The surface this binder covers is a patch of short helical segments and loops, where lysines and other polar side chains lie among nonpolar groups and exposed backbone. It belongs to a HYD1 signature containing ADP-ribosyltransferase family protein from Gammaproteobacteria.

Target sequence, possibly one domain of the protein: MVTVYHYTDQGGYNGISSQKPYKFKASSPIKGHPKGIYVTTKSPEELAKTPNGFKKLGLTSTKSTHFFEFQIDDSLLKPIRGDRGEFIRYIEGDLDLDRNNVSRHGKTPKCGGK

Starting design, a 63-residue minibinder that meets the target with two helices: SLPTEREYEYMFGNVVARMQPLQAKERRGTITPAEQRELERLYREFDRLDRELAAAIARRLAQ

Backbone model:
């Protein structure tokens, strides 16, 4: 089990957070990337402290306004081909999480989180 | 004419693809000063595309 973070836009946050269980829909966030639920081990606090933290993960301001923190079996985490992304993984297919499996969620701290 | 949201996403993807090998060199400590300057230029291009895409999305949602 590892703690991961899914960053999303306002629309995605509203759609996921309004459901029981939380329902994450697979997507392809960047050209050439496989469809899945994209996660990182980098917390919103850590990204806010890191120079260019969100950009280093390829996260735009509109796609990282909100986050979900949850536990997942690390065997479900797939690497992204060819990017050498030590911190980005994806989960194949859609993901349903019981609300007890999400430890926190909300608006990404924005100031230092460029 | 202005790029579409899809066209912005392609341009953004290309910038990210160019950043990734330089970021790997930075993590390994093998990045040269010239490569560091290029990485910083790519971060500025990322910021420009980020603002433009956000504006394009806002225009669509206002319709």
């Amino acid at each position: 089990m590892v703690t991961v973070y899914h960053y999303t836009d306002q629309g995605g946050y509203n759609g996921i957070s309004s459901q029981k269980p939380y329902k994450f829909k697979a997507s392809s966030p960047i050209k050439g990337h496989p469809k899945g639920i994209y996660v990182t081990t980098k917390s919103p606090e850590e990204l806010a402290k890191t120079p260019n933290g969100f950009k280093k993960l390829g996260l735009t301001s509109t796609k990282s306004t909100h986050f979900f923190e949850f536990q997942i079996d690390d065997s479900l985490l797939k690497p992204i081909r060819g990017d050498r992304g030590e911190f980005i993984r994806y989960i194949e297919g859609d993901l349903d999480l019981d609300r007890n499996n999400v430890s926190r969620h909300g608006k990404t701290p924005k100031c230092g989180g460029k | 004419s202005l790029p579409t949201e899809r066209e912005y996403e392609y341009m953004f993807g290309n910038v990210v693809a160019r950043m990734q090998p330089l970021q790997a060199k930075e993590r390994r400590g093998t990045i040269t000063p010239a490569e560091q300057r290029e990485l910083e230029r790519l971060y500025r291009e990322f910021d420009r595309l980020d603002r433009e895409l956000a504006a394009a999305i806002a225009r669509r949602l206002a319709q």

Every structure here is modelled, and every effect on binding comes from a calculation rather than an experiment. Each candidate is made from the reference, the best design so far, and compared with it. Changes are always in the binder.

Binder Phe12, on the first helix, rests against target Thr60. What does Phe12Tyr do?

Prediction: The change is computed to be neutral, and the starting design remains the reference. Tyrosine keeps the Thr60 contact, and its hydroxyl appears to add nothing.

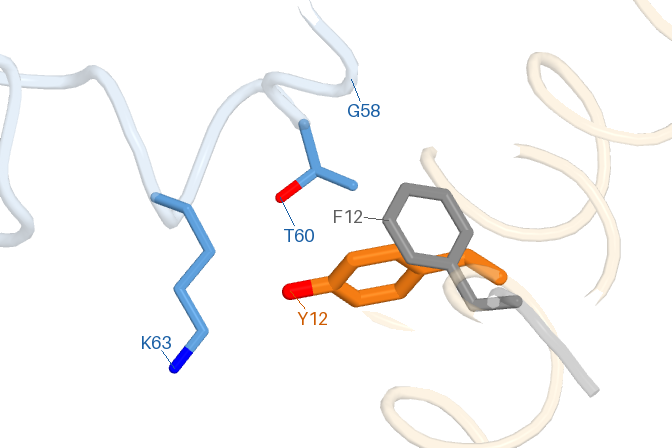
Phe12Tyr near target Gly58, Thr60 and Lys63, with the old side chain gray, the new one orange and target residues blue. The close-ups each come from a single predicted structure, whose polar contacts are dashed; the text follows the consensus of the predictions, so the two can differ.

Binder Tyr10 grazes target Lys31, while Asp50, on the second helix, lies against target Thr60 and Ser61, hydrogen bonding to the serine's backbone and side chain. How does Tyr10Met/Asp50Ala fare?

Prediction: This candidate is a poorer predicted binder and is set aside. It cannot be placed reliably on the target. Losing the aspartate's hydrogen bonds is a plausible cause, though Tyr10Met may contribute.

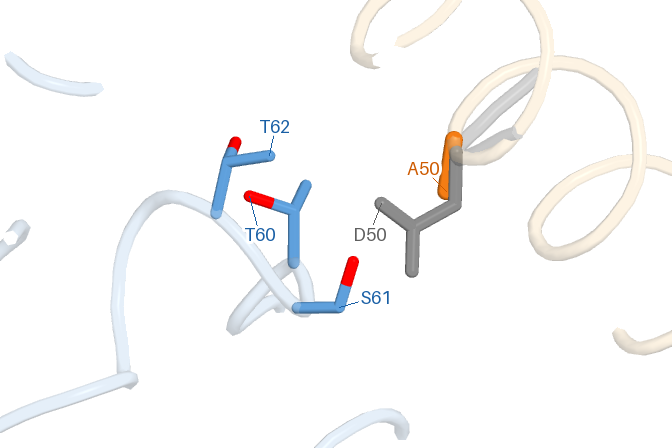
Asp50Ala overlaid on the reference pose, beside target Thr60, Ser61 and Thr62.

Gln20, on the binder's first helix, hardly reaches target Asp83, and Tyr43, on the second, contacts target Asn52 and Lys55. What follows from Gln20Phe/Tyr43Phe?

Prediction: The pair is strongly favored by the calculation, and this candidate becomes the reference. Phe20 nestles among target Leu57, Gly58, Arg84 and Ile88. Phe43 adds target Lys56 to its contacts, and binder Gln23 hydrogen bonds to that lysine's backbone. Burying more nonpolar surface probably helps, although the credit cannot be divided between the changes.

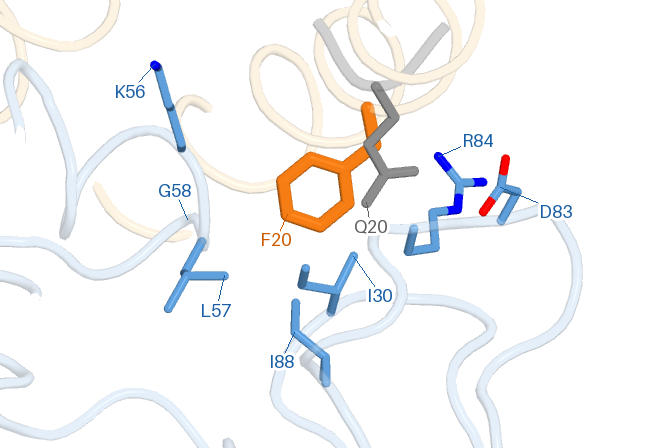
Gln20Phe among target Leu57, Gly58, Asp83, Arg84 and Ile88.

Binder Ala17, on the first helix, has no consistent target partner. Does Ala17Asn make a difference?

Prediction: The candidate is expected to be a stronger binder, and Asn17 is carried forward. Its amide hydrogen bonds to target His33 and the backbone of target Lys31, apparently satisfying polar groups that alanine cannot. Binder Val16 also gains contact with target Gly58, and Phe20 with target His33.

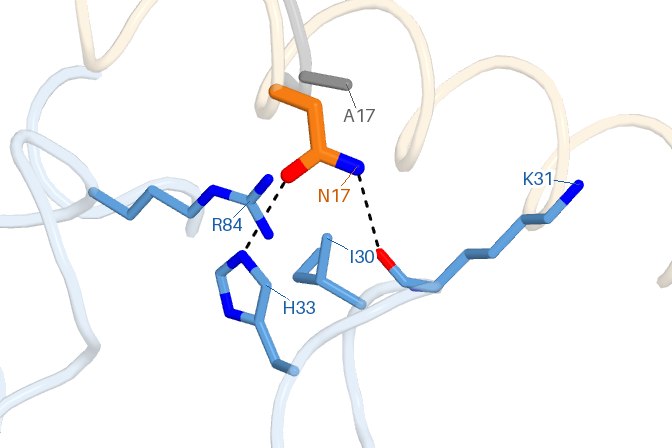
Ala17Asn beside target Ile30, Lys31, His33 and Arg84.

Binder Arg27 forms a salt bridge with target Glu86, and Phe43 touches target Asn52, Lys55 and Lys56. What about Arg27Ala/Phe43Tyr?

Prediction: The combination is computed to be unfavorable and is dropped. The salt bridge disappears, Tyr43 lacks the Lys56 contact, and binder Gln23 loses its hydrogen bond to the target backbone. Either change could be responsible.

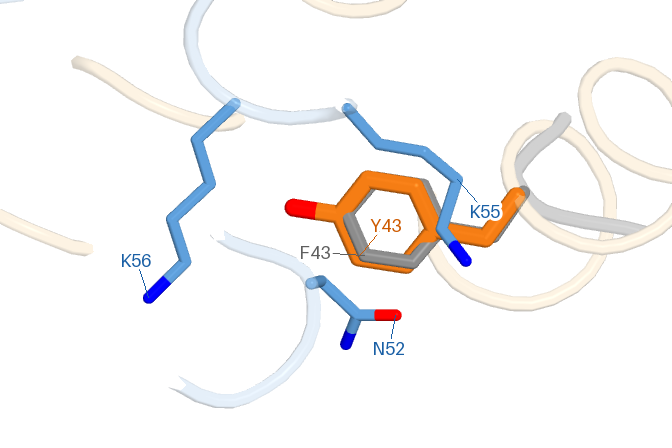
Phe43Tyr beside target Asn52, Lys55 and Lys56.

Arg28, late in the binder's first helix, makes a salt bridge with target Asp83. How does Arg28Ala compare?

Prediction: Expected binding is about the same, so the reference stands. Alanine makes no lasting contact, suggesting that the bridge is worth little, as is common for charge pairs exposed to water.

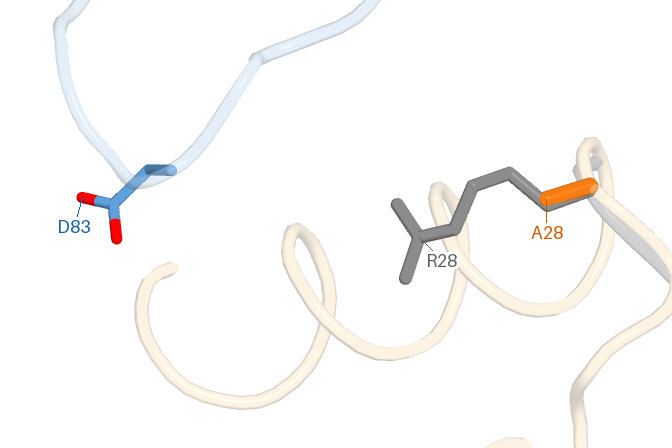
Arg28Ala near target Asp83.

One turn earlier, binder Ala24 sits against the same target Asp83. What comes of Ala24Arg?

Prediction: The calculation has no real preference, and alanine stays. Arg24 forms a salt bridge with Asp83, and binder Pro21 gains contact there, but binder Arg28 loses its bridge. One charge pair seems simply to replace another.

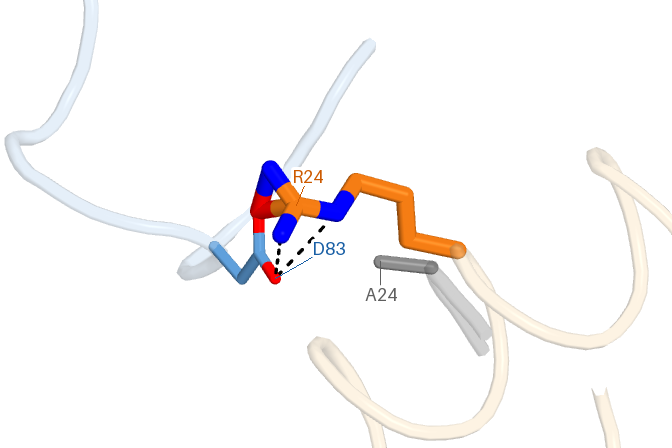
Ala24Arg near target Asp83.

Binder Met19 leans on target Lys55, which Phe43 touches along with target Asn52 and Lys56. Where does Met19Arg/Phe43Tyr rank?

Prediction: It is disfavored by the calculation and is not kept. Arg19 hydrogen bonds to the Lys55 backbone, but Tyr43 loses Asn52, and binder Val16 and Gln23 lose their packing against target Gly58 and Lys56, respectively. The added bond may not repay the looser fit.

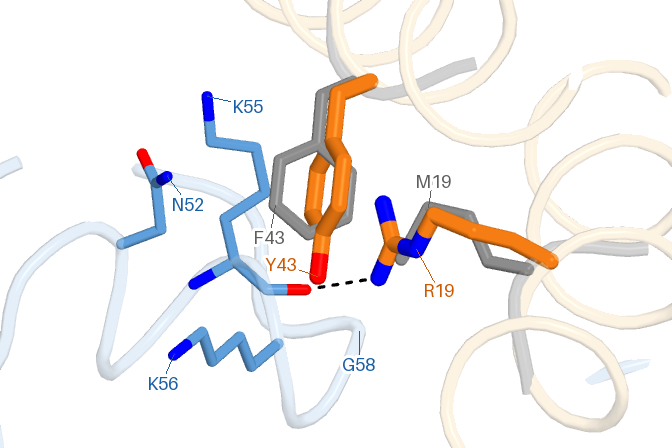
Met19Arg/Phe43Tyr with target Asn52, Lys55, Lys56 and Gly58.

Binder Asp50 hydrogen bonds to both the backbone and side chain of target Ser61. What happens with Asp50Ser alone?

Prediction: A much weaker binder is expected, and aspartate stays. No dependable bound arrangement emerges. Serine is polar, but it probably lacks the reach and charge with which a carboxylate holds both parts of Ser61.

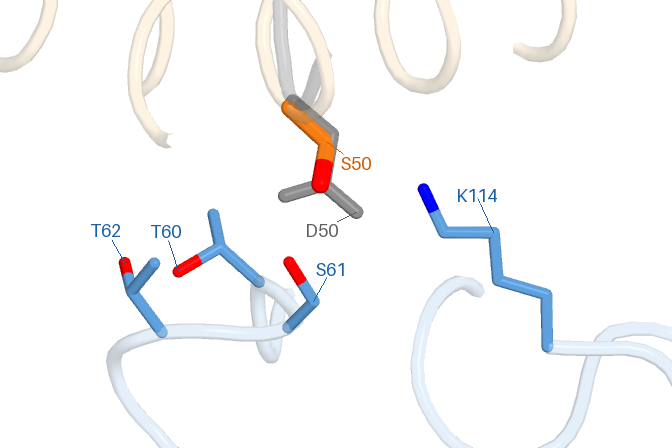
Asp50Ser overlaid on the reference pose, near target Thr60, Ser61 and Thr62.

Binder Phe20 is surrounded by target His33, Leu57, Gly58, Arg84, Gly85 and Ile88, while Asp50 bonds to target Ser61. How does Phe20Leu/Asp50Asn do?

Prediction: This is a far poorer predicted binder, and neither change is retained. Its position on the target is uncertain. Leucine may fill the ring's space incompletely, and asparagine replaces an accepting oxygen with a donor group and removes the charge. Either could matter.

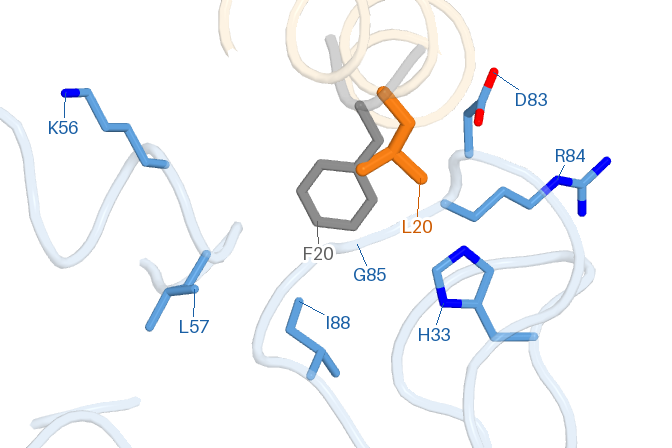
Phe20Leu overlaid on the reference pose, among target His33, Leu57, Arg84 and Ile88.

Binder Gly13 just brushes target Ile30, and Phe43 lies across target Asn52, Lys55 and Lys56. What is the effect of Gly13Ser/Phe43Tyr?

Prediction: Computed binding is essentially unchanged, and the reference holds. Ser13 touches target Lys31 and hydrogen bonds to its backbone, while Tyr43 loses Asn52 and binder Met19 loses Lys55. A gain at one site may offset a cost at the other.

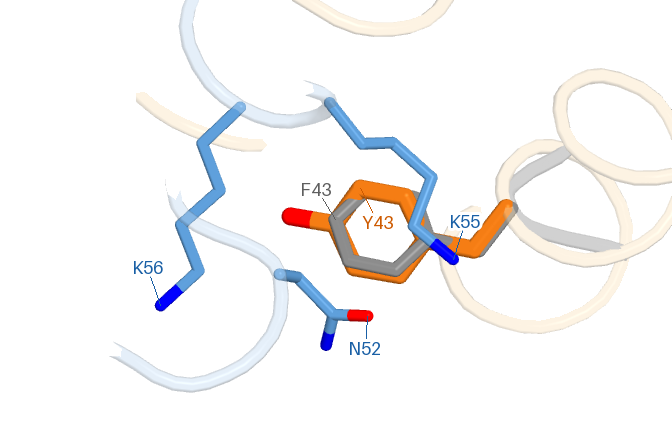
Phe43Tyr with target Asn52, Lys55 and Lys56.

Binder Asn17 hydrogen bonds to target Lys31 and His33, as Asp50 does to target Ser61. What does Asn17His/Asp50Ser bring?

Prediction: The pair is computed to be highly unfavorable and is discarded. There is no trustworthy complex to inspect. Asp50Ser alone has a similarly large effect, so this says little about histidine except that it offers no rescue.

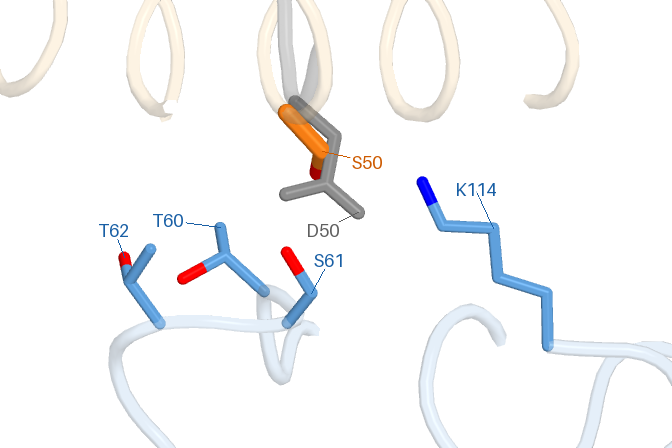
Asp50Ser superimposed on the reference pose, with target Thr60, Ser61 and Thr62.

The ring of binder Phe12 meets target Thr60. How does Phe12Gln turn out?

Prediction: The candidate is expected to be a weaker binder and is passed over. Glutamine still touches Thr60, while binder Phe46 loses contact with target Leu59. A polar amide may be a poorer partner for the threonine's methyl group than either aromatic ring.

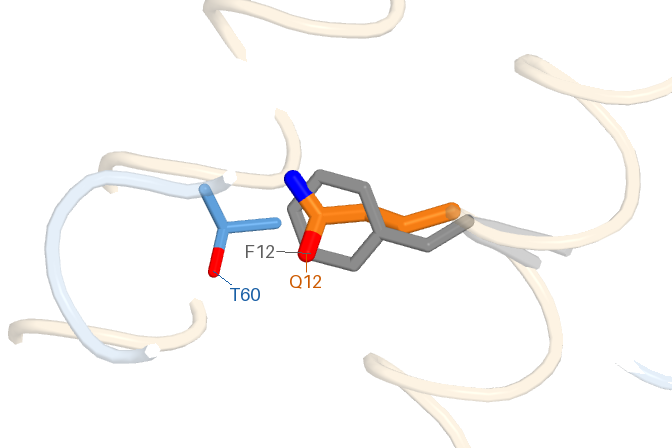
Phe12Gln beside target Thr60.

Glu9, early in the binder's first helix, forms a salt bridge with target Lys63, near where Phe12 meets target Thr60. What results from Glu9Arg/Phe12Ile?

Prediction: This is a better predicted binder, and both changes enter the reference. Ile12 keeps the Thr60 contact, Arg9 puts a like charge near Lys63, and binder Phe46 loses target Leu59. These contacts do not explain the gain, and neither change can be credited alone.

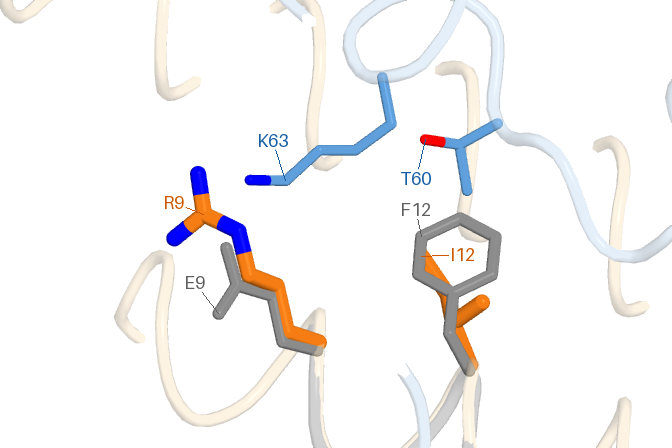
Glu9Arg/Phe12Ile beside target Thr60 and Lys63.

Binder Phe43 still covers target Asn52, Lys55 and Lys56. What does the calculation make of Phe43Arg?

Prediction: The change is heavily disfavored, so phenylalanine remains. The binder has no reliable placement, but a positive charge beside two lysines is a likely problem, as is removing a ring from their hydrocarbon stems.

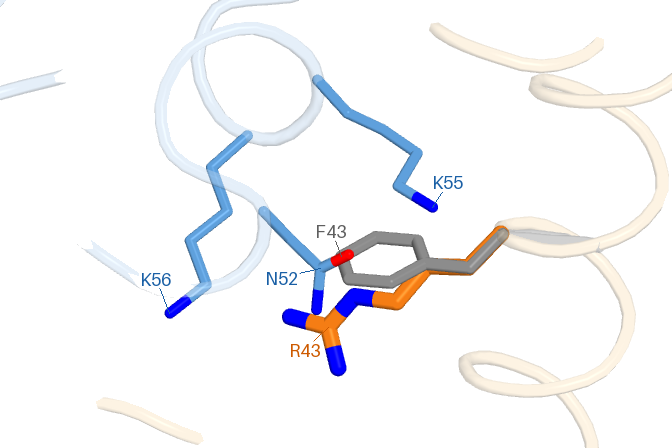
Phe43Arg overlaid on the reference pose, near target Asn52, Lys55 and Lys56.

Binder Pro21 makes only glancing contact with target Asp83, and Asp50 sits against target Thr60 and Ser61. How about Pro21Tyr/Asp50Thr?

Prediction: Much weaker binding is expected, and the reference is kept. The model settles on no clear complex. Threonine, like serine, probably cannot reproduce the carboxylate's bonds, while the part played by Tyr21 is unknown.

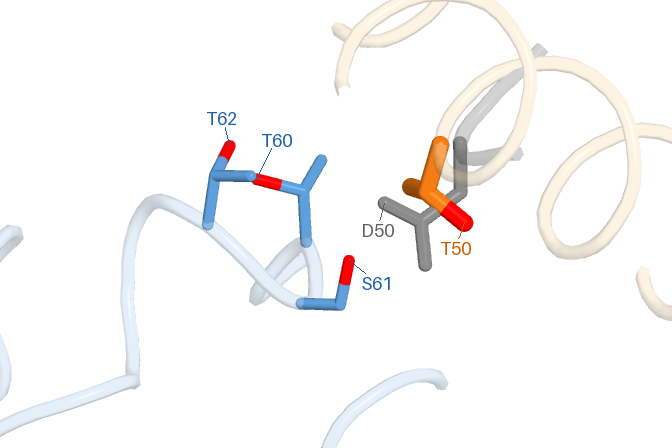
Asp50Thr overlaid on the reference pose, beside target Thr60, Ser61 and Thr62.

Binder Phe20 now contacts target His33, Leu57, Arg84 and Ile88, and Phe46, on the second helix, covers target Lys55, Gly58 and Thr60. Where does Phe20Tyr/Phe46Glu lead?

Prediction: The candidate is a far poorer predicted binder and is set aside. Its contacts cannot be read with confidence. Burying a hydroxyl or a carboxylate where plain rings sit may cost too much in lost hydration.

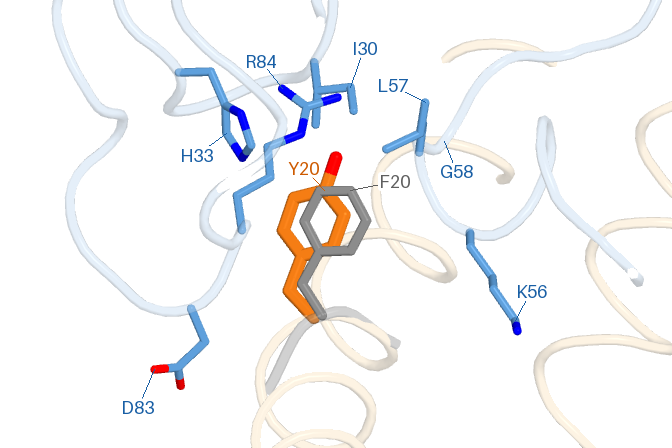
Phe20Tyr overlaid on the reference pose, among target His33, Leu57, Gly58 and Arg84.

Binder Asn17 and Phe20, a turn apart, both meet target His33, and Asn17 also bonds to the backbone of target Lys31. How does Asn17Phe/Phe20His compare?

Prediction: The pair is computed to be unfavorable and is not adopted. Phe17 rests on target Arg84 without the former hydrogen bonds. His20 touches target Leu57, Arg84 and Gly85, but no longer His33 or Ile88. Both losses plausibly contribute.

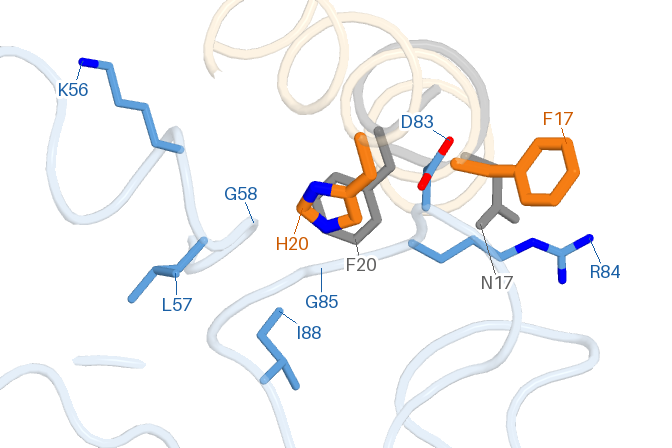
Asn17Phe/Phe20His with target Leu57, Arg84, Gly85 and Ile88.

Binder Phe43 and Asp47 both lie against target Lys55, the aspartate forming a salt bridge. What does Phe43Asp/Asp47Gln do?

Prediction: It is strongly disfavored by the calculation, leaving the reference in place. No convincing bound structure is found. Moving the negative charge to position 43 apparently cannot make up for removing both the ring and the existing bridge.

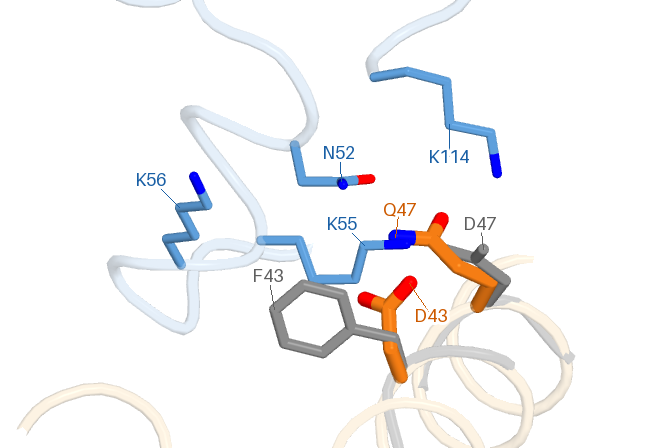
Phe43Asp/Asp47Gln overlaid on the reference pose, near target Asn52, Lys55 and Lys56.

The best design overall carries Glu9Arg/Phe12Ile/Ala17Asn/Gln20Phe/Tyr43Phe. It is a far better predicted binder than the start, and its interface is modelled with confidence.

Final sequence: SLPTEREYRYMIGNVVNRMFPLQAKERRGTITPAEQRELERLFREFDRLDRELAAAIARRLAQ

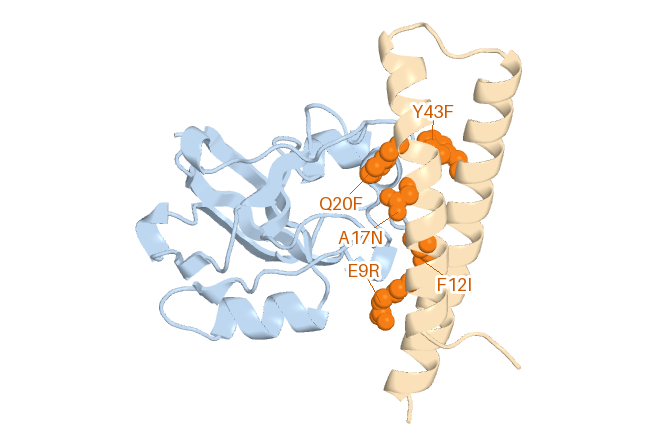
The whole final complex, with the target pale blue, the binder pale orange and side chains that differ from the start as orange spheres.

On the binder's first helix, the predictions favor phenylalanine at 20, among target His33, Leu57, Arg84 and Ile88, and asparagine at 17, bonding to target Lys31 and His33. Position 12 accepts an aromatic ring against target Thr60, and isoleucine there is favored together with Arg9. Salt bridges to target Asp83 appear to matter little.

On the second helix, they favor phenylalanines at 43 and 46 around target Lys55, with Asp47 pairing with its charge, although positions 46 and 47 are never varied alone. Aspartate at 50, holding target Ser61, is the clearest preference, since every candidate without it is a poorer predicted binder. The predictions argue against replacing that aspartate, placing a charge at 43 or glutamine at 12, and making the central rings more polar.